# Nanobody design against a Prevotella Fic family protein

The target is a Fic family protein from Prevotella.

Target sequence: MMPTSNHQQKEVLTALLTGERHIQKLMNVCGYKDRDSFRKSVLNVMIEKEWVTMTLPDKPKSKSQRYVITEKDKKEI

Starting nanobody sequence: QVQLQESGGGLVQPGGSLRLSCAASGLTDSNYIMSWYRQAPGKERELVATTAGSPGPSQYADSVKGRFTISRDNAKNTVSLQMNSLKPEDTAVYYCNLLVFGDTHLDYYWGQGTQVTVSS

This is the structural model for those sequences.
């Protein structure tokens, strides 16, 4: 129940609570250096879990790509 | 059952300080993020501060940077918000929020809120 990237998942979600971010900002928050490894081990896992959503899902590696917290997981009182 | 207990709201003059506290109970693990939101009359609820943990990164709304400090006591599952240099525009109901990681979704839990009023 404790994936190796759990701390990094917290850091990603914390950054996204204040708005959409591009991949380099998320890597910087996590102290992660390799983009492809970050995509595979952190970001794609969170997208598969539907915690995070791409703003341009048809163009996964676009320089305009941003990431947001998936809206269906935000609940009002 | 996850429950949140907020405290520390009140009436204060401009330039004053308050410290909010929120204790969480009913948690089964440490996979959660704690935050403070606020809602002024006629406005949408907005994020004020959030923290991944202590130590850990924290984020703040631009309007409170430099004045508010979020902190978390992991042993007590408690988050606090130190609010300094308070302004009338900080007047709002402040809500504690818990974001819990599920295997397939995120769950959000909310406190009932505590009123902060900044007025001369």
């Amino acid at each position: 129940m404790m994936p190796t990237s759990n701390h990094q998942q917290k850091e990603v979600l914390t950054a996204l609570l204040t708005g959409e971010r591009h991949i380099q900002k998320l890597m910087n928050v996590c102290g992660y250096k390799d983009r492809d490894s970050f995509r595979k081990s952190v970001l794609n896992v969170m997208i598969e879990k539907e915690w995070v959503t791409m703003t341009l899902p048809d163009k996964p590696k676009s320089k305009s790509q941003r990431y947001v917290i998936t809206e269906k997981d935000k609940k009002e009182i | 059952q996850v429950q949140l207990q907020e405290s520390g709201g009140g009436l204060v003059q401009p330039g004053g300080s308050l410290r909010l506290s929120c204790a969480a109970s009913g948690l089964t693990d440490s996979n959660y993020i704690m935050s403070w939101y606020r809602q002024a009359p006629g406005k949408e609820r907005e994020l004020v501060a959030t923290t991944a943990g202590s130590p850990g990164p924290s984020q703040y709304a631009d309007s409170v940077k430099g004045r508010f400090t979020i902190s978390r006591d992991n042993a007590k599952n408690t988050v606090s918000l130190q609010m300094n240099s308070l302004k009338p525009e900080d007047t709002a109901v402040y809500y504690c929020n818990l974001l819990v990681f599920g295997d397939t979704h995120l769950d959000y839990y909310w406190g009932q809120g505590t009123q902060v009023t900044v007025s001369s």

Every structure and outcome described here is computed, and none rests on a binding measurement.

## Trial 1: S30A and N31L

S30A and N31L alter CDR1, where S30 forms a backbone hydrogen bond with target K10 and N31 hydrogen-bonds to target N6. The variant is expected to bind about as well as the start, which remains the reference. A30 has no steady contact, while L31 rests against target N6 and K10, so new packing may offset the lost bonds.

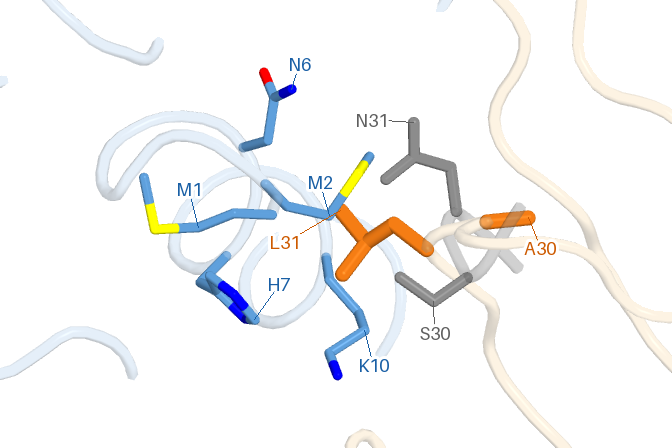
S30A and N31L, with old side chains in gray, new ones in orange, and target residues including N6, H7 and K10 in blue. Each close-up shows one of several predicted models, with close polar atoms joined by dashes; the text follows the consensus of the predictions, so the two can differ.

## Trial 2: G53S, P57T and Y108W

G53S, P57T and Y108W replace a glycine without steady contacts, a proline against target E11, and a tyrosine that grazes target L17 and I69. This design is expected to be a stronger binder and becomes the reference. S53 meets target K10, T57 lets go of E11, and W108 in CDR3 spreads across target L17, I69, D73 and K74. The larger ring plausibly fills this partly hydrophobic patch better, though its contribution is not isolated.

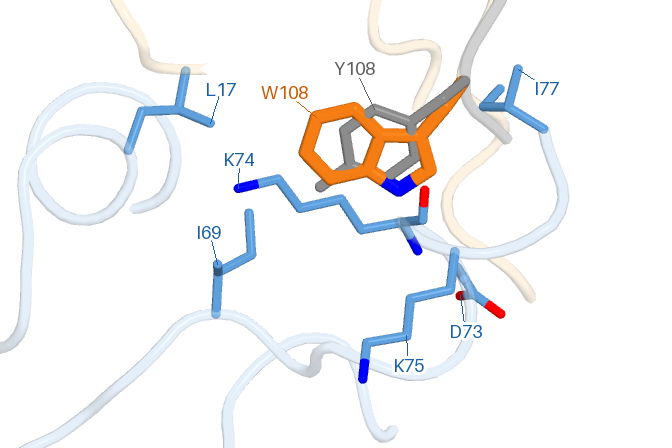
Y108W beside target L17, I69, D73 and K74.

## Trial 3: S53Y and T104D

S53Y enlarges the CDR2 serine lying against target K10, and T104D replaces a CDR3 threonine with a backbone hydrogen bond to target W51. The pair is expected to give a weaker binder than the reference. Y53 still meets target K10, but D104 only brushes target K49 and W51, and binder Y32 loses its backbone bond to K10. Either the added bulk or the charge could be responsible.

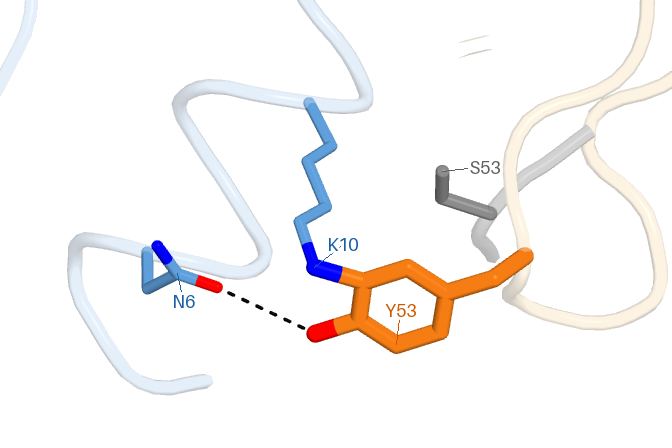
S53Y near target N6 and K10, with the old binder laid onto the new pose.

## Trial 4: I33Q and S54F

I33Q changes a CDR1 residue nestled against target K10, L13 and T14, while S54F replaces a CDR2 serine hydrogen-bonded to target E11. A much weaker binder is expected. Q33 trades its packing for a hydrogen bond to target T14, and F54 leans on target H7 instead of bonding to E11. Lost hydrophobic cover on the target helix is a likely cost.

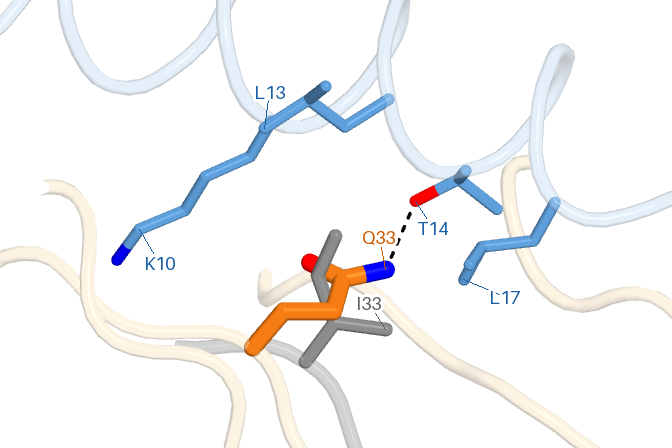
I33Q with target K10, L13, T14 and L17.

## Trial 5: S53H and L106V

S53H alters the contact with target K10, and L106V shortens a CDR3 leucine seated against target L13, W51 and I69. Relative to the reference, this is expected to be a much weaker binder. The binding pose shifts, H53 scarcely reaches target K10, and V106 retains only target W51. Valine is probably too short to span the leucine's site.

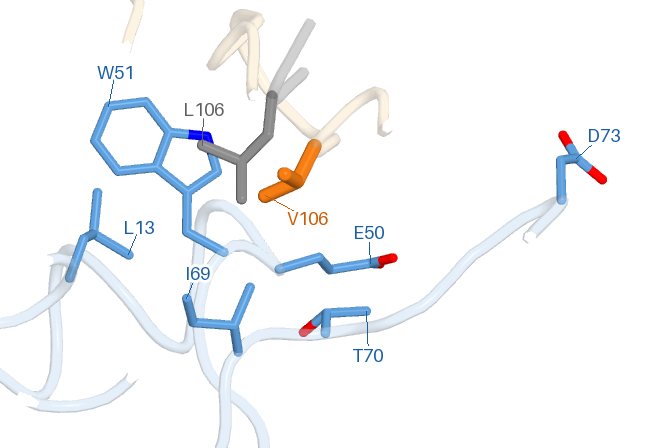
L106V near target L13, W51 and I69.

## Trial 6: Q59H and L106I

Q59H replaces a CDR2 glutamine touching target T18, and L106I reshapes the side chain contacting target L13, W51 and I69. The result is expected to be a weaker binder. H59 adds target T14, but I106 loses target I69 and binder W108 loses target D73. Since isoleucine matches leucine in size, the position of the branch may matter here.

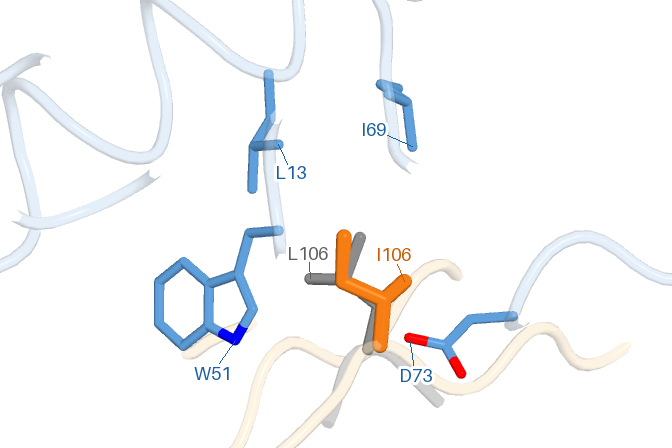
L106I beside target L13, W51, I69 and D73.

## Trial 7: S35F, L106M and W108E

S35F enlarges a CDR1 serine that skims target L17. L106M and W108E replace the CDR3 residues that together cover target L13, L17, W51, I69, D73 and K74. This combination is expected to be a much weaker binder. No reliable placement emerges, so the new contacts are unknown. A carboxylate facing target L17 and I69 is one plausible liability.

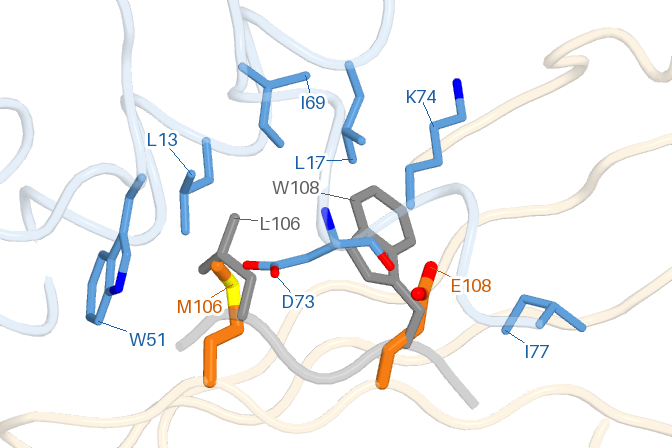
L106M and W108E laid onto the earlier design's pose, near target L13, L17, W51 and I69.

## Trial 8: S53V and L106N

S53V changes the serine against target K10, while L106N puts an amide where leucine meets target L13, W51 and I69. Together they are expected to make a much weaker binder. The complex cannot be modelled with confidence, but a polar asparagine would probably be a poor partner for these hydrophobic target residues.

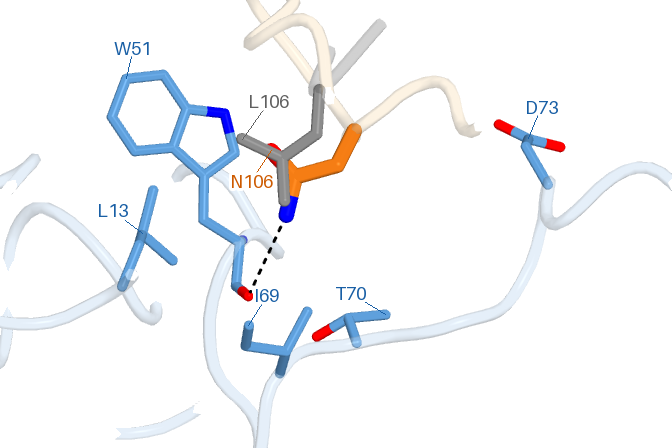
L106N with target L13, W51 and I69.

## Trial 9: N31D, S53Y and W108R

N31D, S53Y and W108R affect, respectively, a faint contact with target N6, packing against target K10, and the broad contact with target L17, I69, D73 and K74. The variant is expected to be a much weaker binder. D31 gains a salt bridge to target K10 and Y53 stays against that lysine, yet R108 only grazes target L17 and I69. The new charge pair apparently cannot repay the lost aromatic packing.

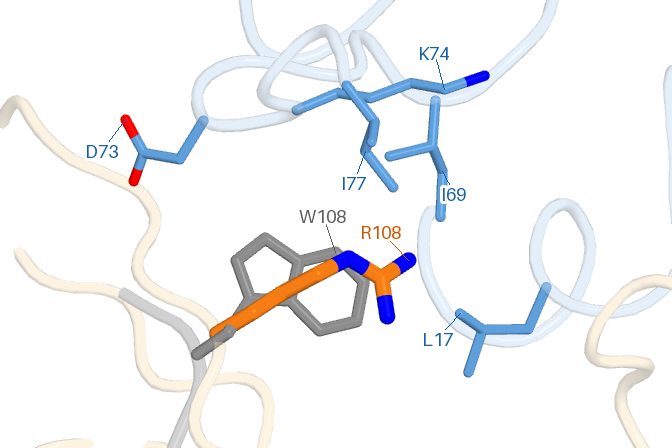
W108R near target L17, I69, D73 and K74.

## Trial 10: S53G, T57S and H105S

S53G removes a side chain touching target K10, T57S trims a residue without steady contacts, and H105S replaces one that brushes target W51. A weaker binder than the reference is expected. G53 has no lasting contact, S57 and S105 touch the target only lightly, and binder Y32 loses its backbone bond to target K10. This suggests, without proving, that S53 is useful.

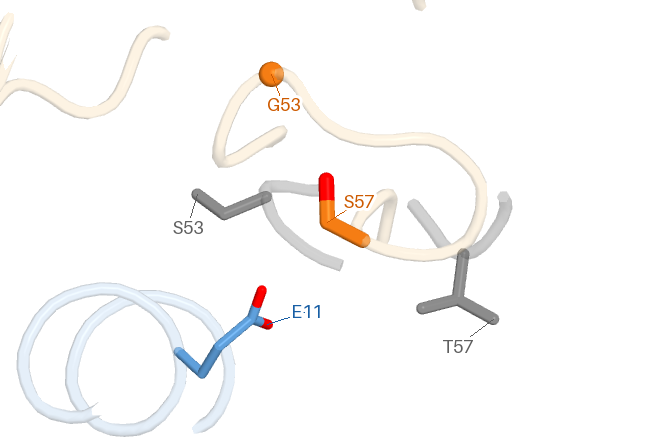
S53G and T57S near target E11, with the old binder laid onto the new pose.

## Trial 11: S53L and L99N

S53L enlarges the serine against target K10, and L99N replaces a CDR3 leucine at the fringe of target L17 and I69. This design is expected to be a much weaker binder. L53 keeps target K10, N99 skims only target L17, and binder L106 loses target I69. These modest changes hardly explain the size of the drop, although L99 may help support CDR3.

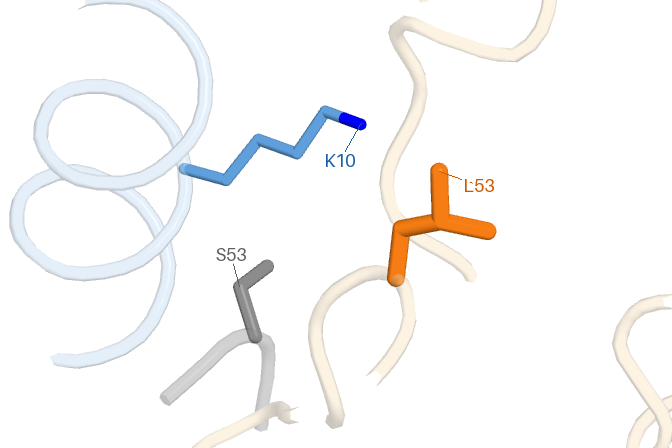
S53L beside target K10, with the old binder laid onto the new pose.

## Trial 12: Y32Q, S54R and W108N

Y32Q and S54R replace residues hydrogen-bonded to target K10 and E11, respectively, while W108N removes the ring covering target L17, I69, D73 and K74. The expectation is a much weaker binder. No trustworthy pose is found. Loss of the ring is a reasonable suspect, as is an extra positive charge near target K10.

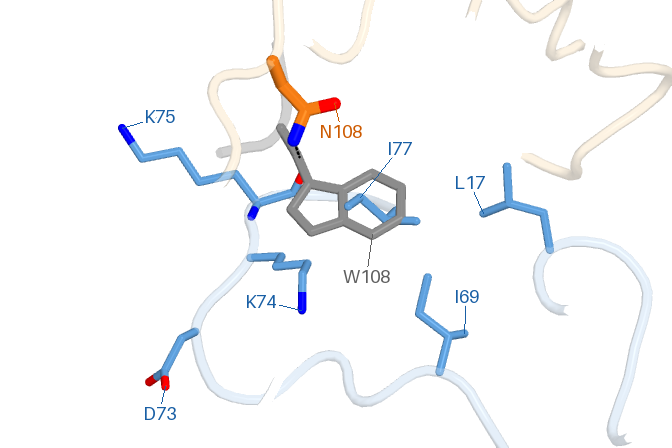
W108N with target L17, I69, D73 and K74.

## Trial 13: S54D and F101P

S54D replaces the serine hydrogen-bonded to target E11, and F101P replaces a CDR3 ring lying against target K10, L13 and W51. The variant is expected to be a stronger binder, and both substitutions enter the reference. D54 has no steady contact here and P101 keeps only target W51, but binder G102 gains a backbone bond to W51, and binder T50 and L99 settle against target T14 and L17, respectively. Proline may stiffen the loop favorably, and aspartate may complement target K10.

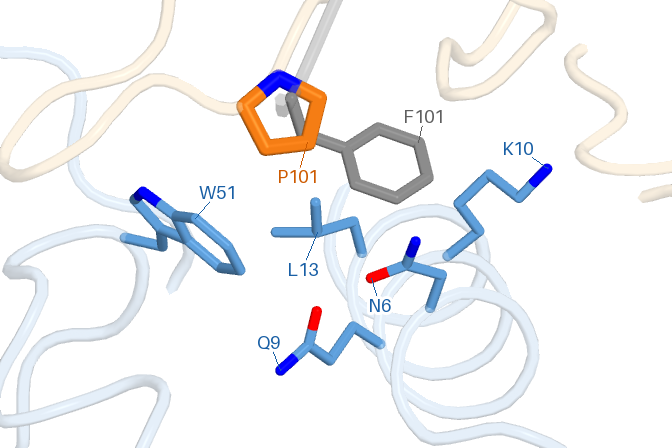
F101P near target K10, L13 and W51.

## Trial 14: T57P and L106G

T57P replaces a threonine that now hydrogen-bonds to target E11, and L106G deletes the side chain bridging target L13, W51 and I69. Against the new reference, this is expected to be a much weaker binder. Its position on the target is uncertain. Glycine probably leaves the hydrophobic site empty and loosens CDR3, while proline cannot donate threonine's hydrogen bond.

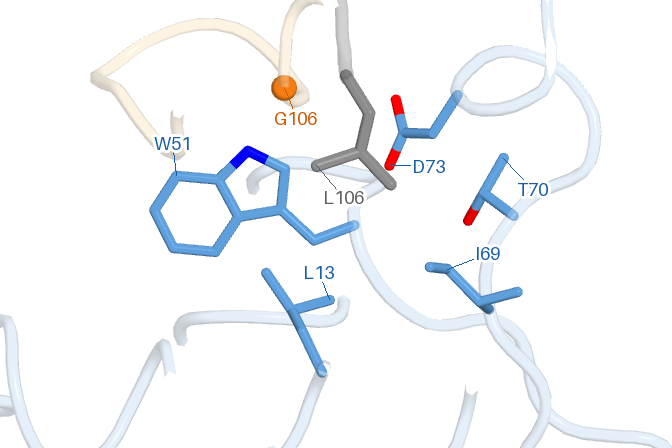
L106G beside target L13, W51 and I69.

## Trial 15: D29S and S58T

D29S in CDR1 and S58T in CDR2 change residues with no steady hold on the target. The pair is expected to yield a stronger binder and is carried forward in the reference. Neither new residue makes a lasting contact, although binder T57 now rests against target K10. The contacts do little to explain the gain, which may come from loop shape.

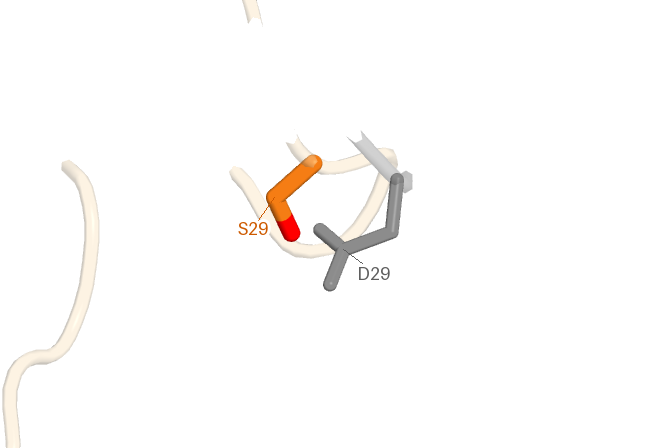
D29S, with no target residue close enough to be drawn.

## Trial 16: T50F and W108Y

T50F enlarges a CDR2 residue against target T14 and L17, while W108Y shrinks the ring over target L17, I69, D73 and K74. A much weaker binder is expected from this pair. F50 keeps the same partners, but Y108 exchanges its packing for a hydrogen bond to the backbone of target T70. Binder L47, A52 and D54 also lose contacts, so crowding by F50 may compound the loss of tryptophan.

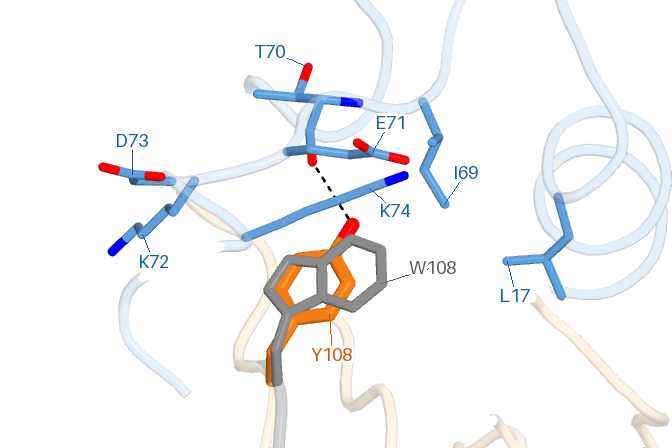
W108Y near target L17, I69, T70, D73 and K74.

## Trial 17: N31K and I33F

N31K replaces an asparagine resting on target N6, and I33F enlarges the residue against target K10, L13 and T14. The design is expected to be a much weaker binder. K31 scarcely reaches target N6. F33 extends to target L17, but binder W108 loses that residue and binder T50 loses target T14. The ring may displace its neighbors, and K31 may be repelled by target K10.

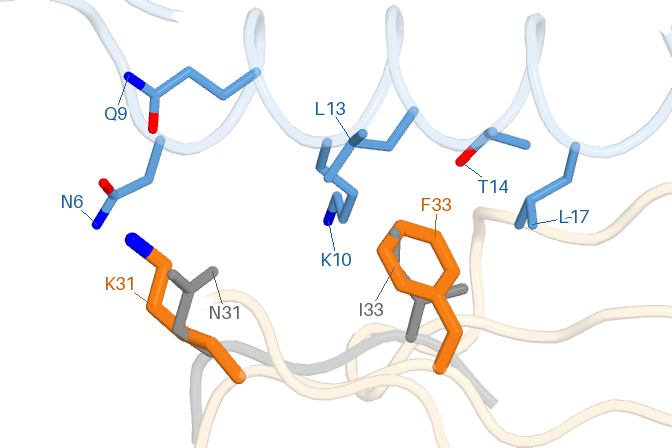
I33F and N31K with target N6, K10, L13, T14 and L17.

## Trial 18: T50V, T104V and L106F

T50V removes a hydroxyl beside target T14 and L17, and T104V alters a residue skimming target K49, E50 and K72. L106F enlarges the leucine against target L13, W51 and I69. This variant is expected to be a much weaker binder. F106 keeps leucine's partners and V104 meets target E50, but V50 loses target L17, and binder N31, I33 and W108 each shed a contact. The bulkier ring may prop the interface apart.

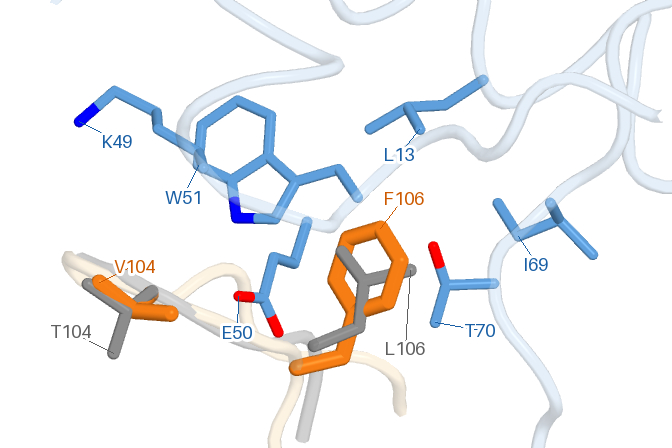
L106F and T104V near target L13, E50, W51 and I69.

## The resulting design

The best design overall comes from trial 15 and is expected to be a much stronger binder than the start, with a confidently predicted interface. It carries D29S, G53S, S54D, P57T, S58T, F101P and Y108W.

Final sequence: QVQLQESGGGLVQPGGSLRLSCAASGLTSSNYIMSWYRQAPGKERELVATTASDPGTTQYADSVKGRFTISRDNAKNTVSLQMNSLKPEDTAVYYCNLLVPGDTHLDWYWGQGTQVTVSS

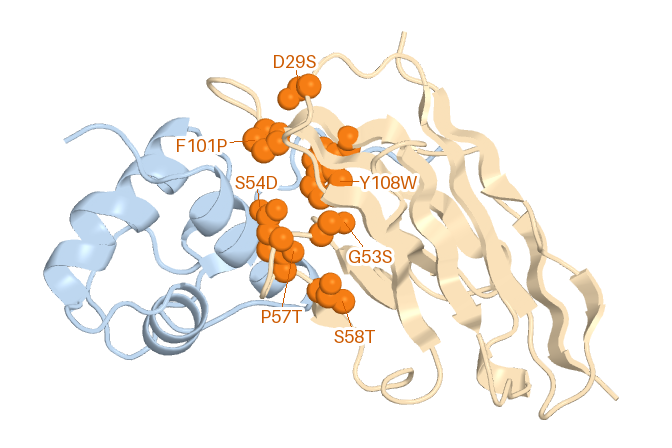
The whole final complex, with the target in pale blue, the binder in pale orange, and side chains that differ from the start as orange spheres.

## What this target wants from a binder

The predictions favor closely fitted hydrophobic side chains: binder I33 against target K10, L13 and T14, binder L106 against target L13, W51 and I69, and binder W108 across target L17, I69, D73 and K74. Every variant replacing one of these is expected to be a weaker binder, although each also carries other substitutions.

Around this core, the predictions favor small polar residues at binder positions 50, 53, 54 and 57. In the final model, D54 hydrogen-bonds to target H7 and forms a salt bridge with target K10. Target W51 is held by packing from binder P101 and backbone bonds from binder G102 and H105, while the nanobody's framework covers target L17, T18, K74 and I77.

The predictions disfavor designs with polar replacements at binder positions 33, 99, 106 or 108, bulkier residues at 33, 50 or 53, or even a similarly sized hydrophobic substitute for L106. An added hydrogen bond or salt bridge does not rescue the modelled variants that give up core packing.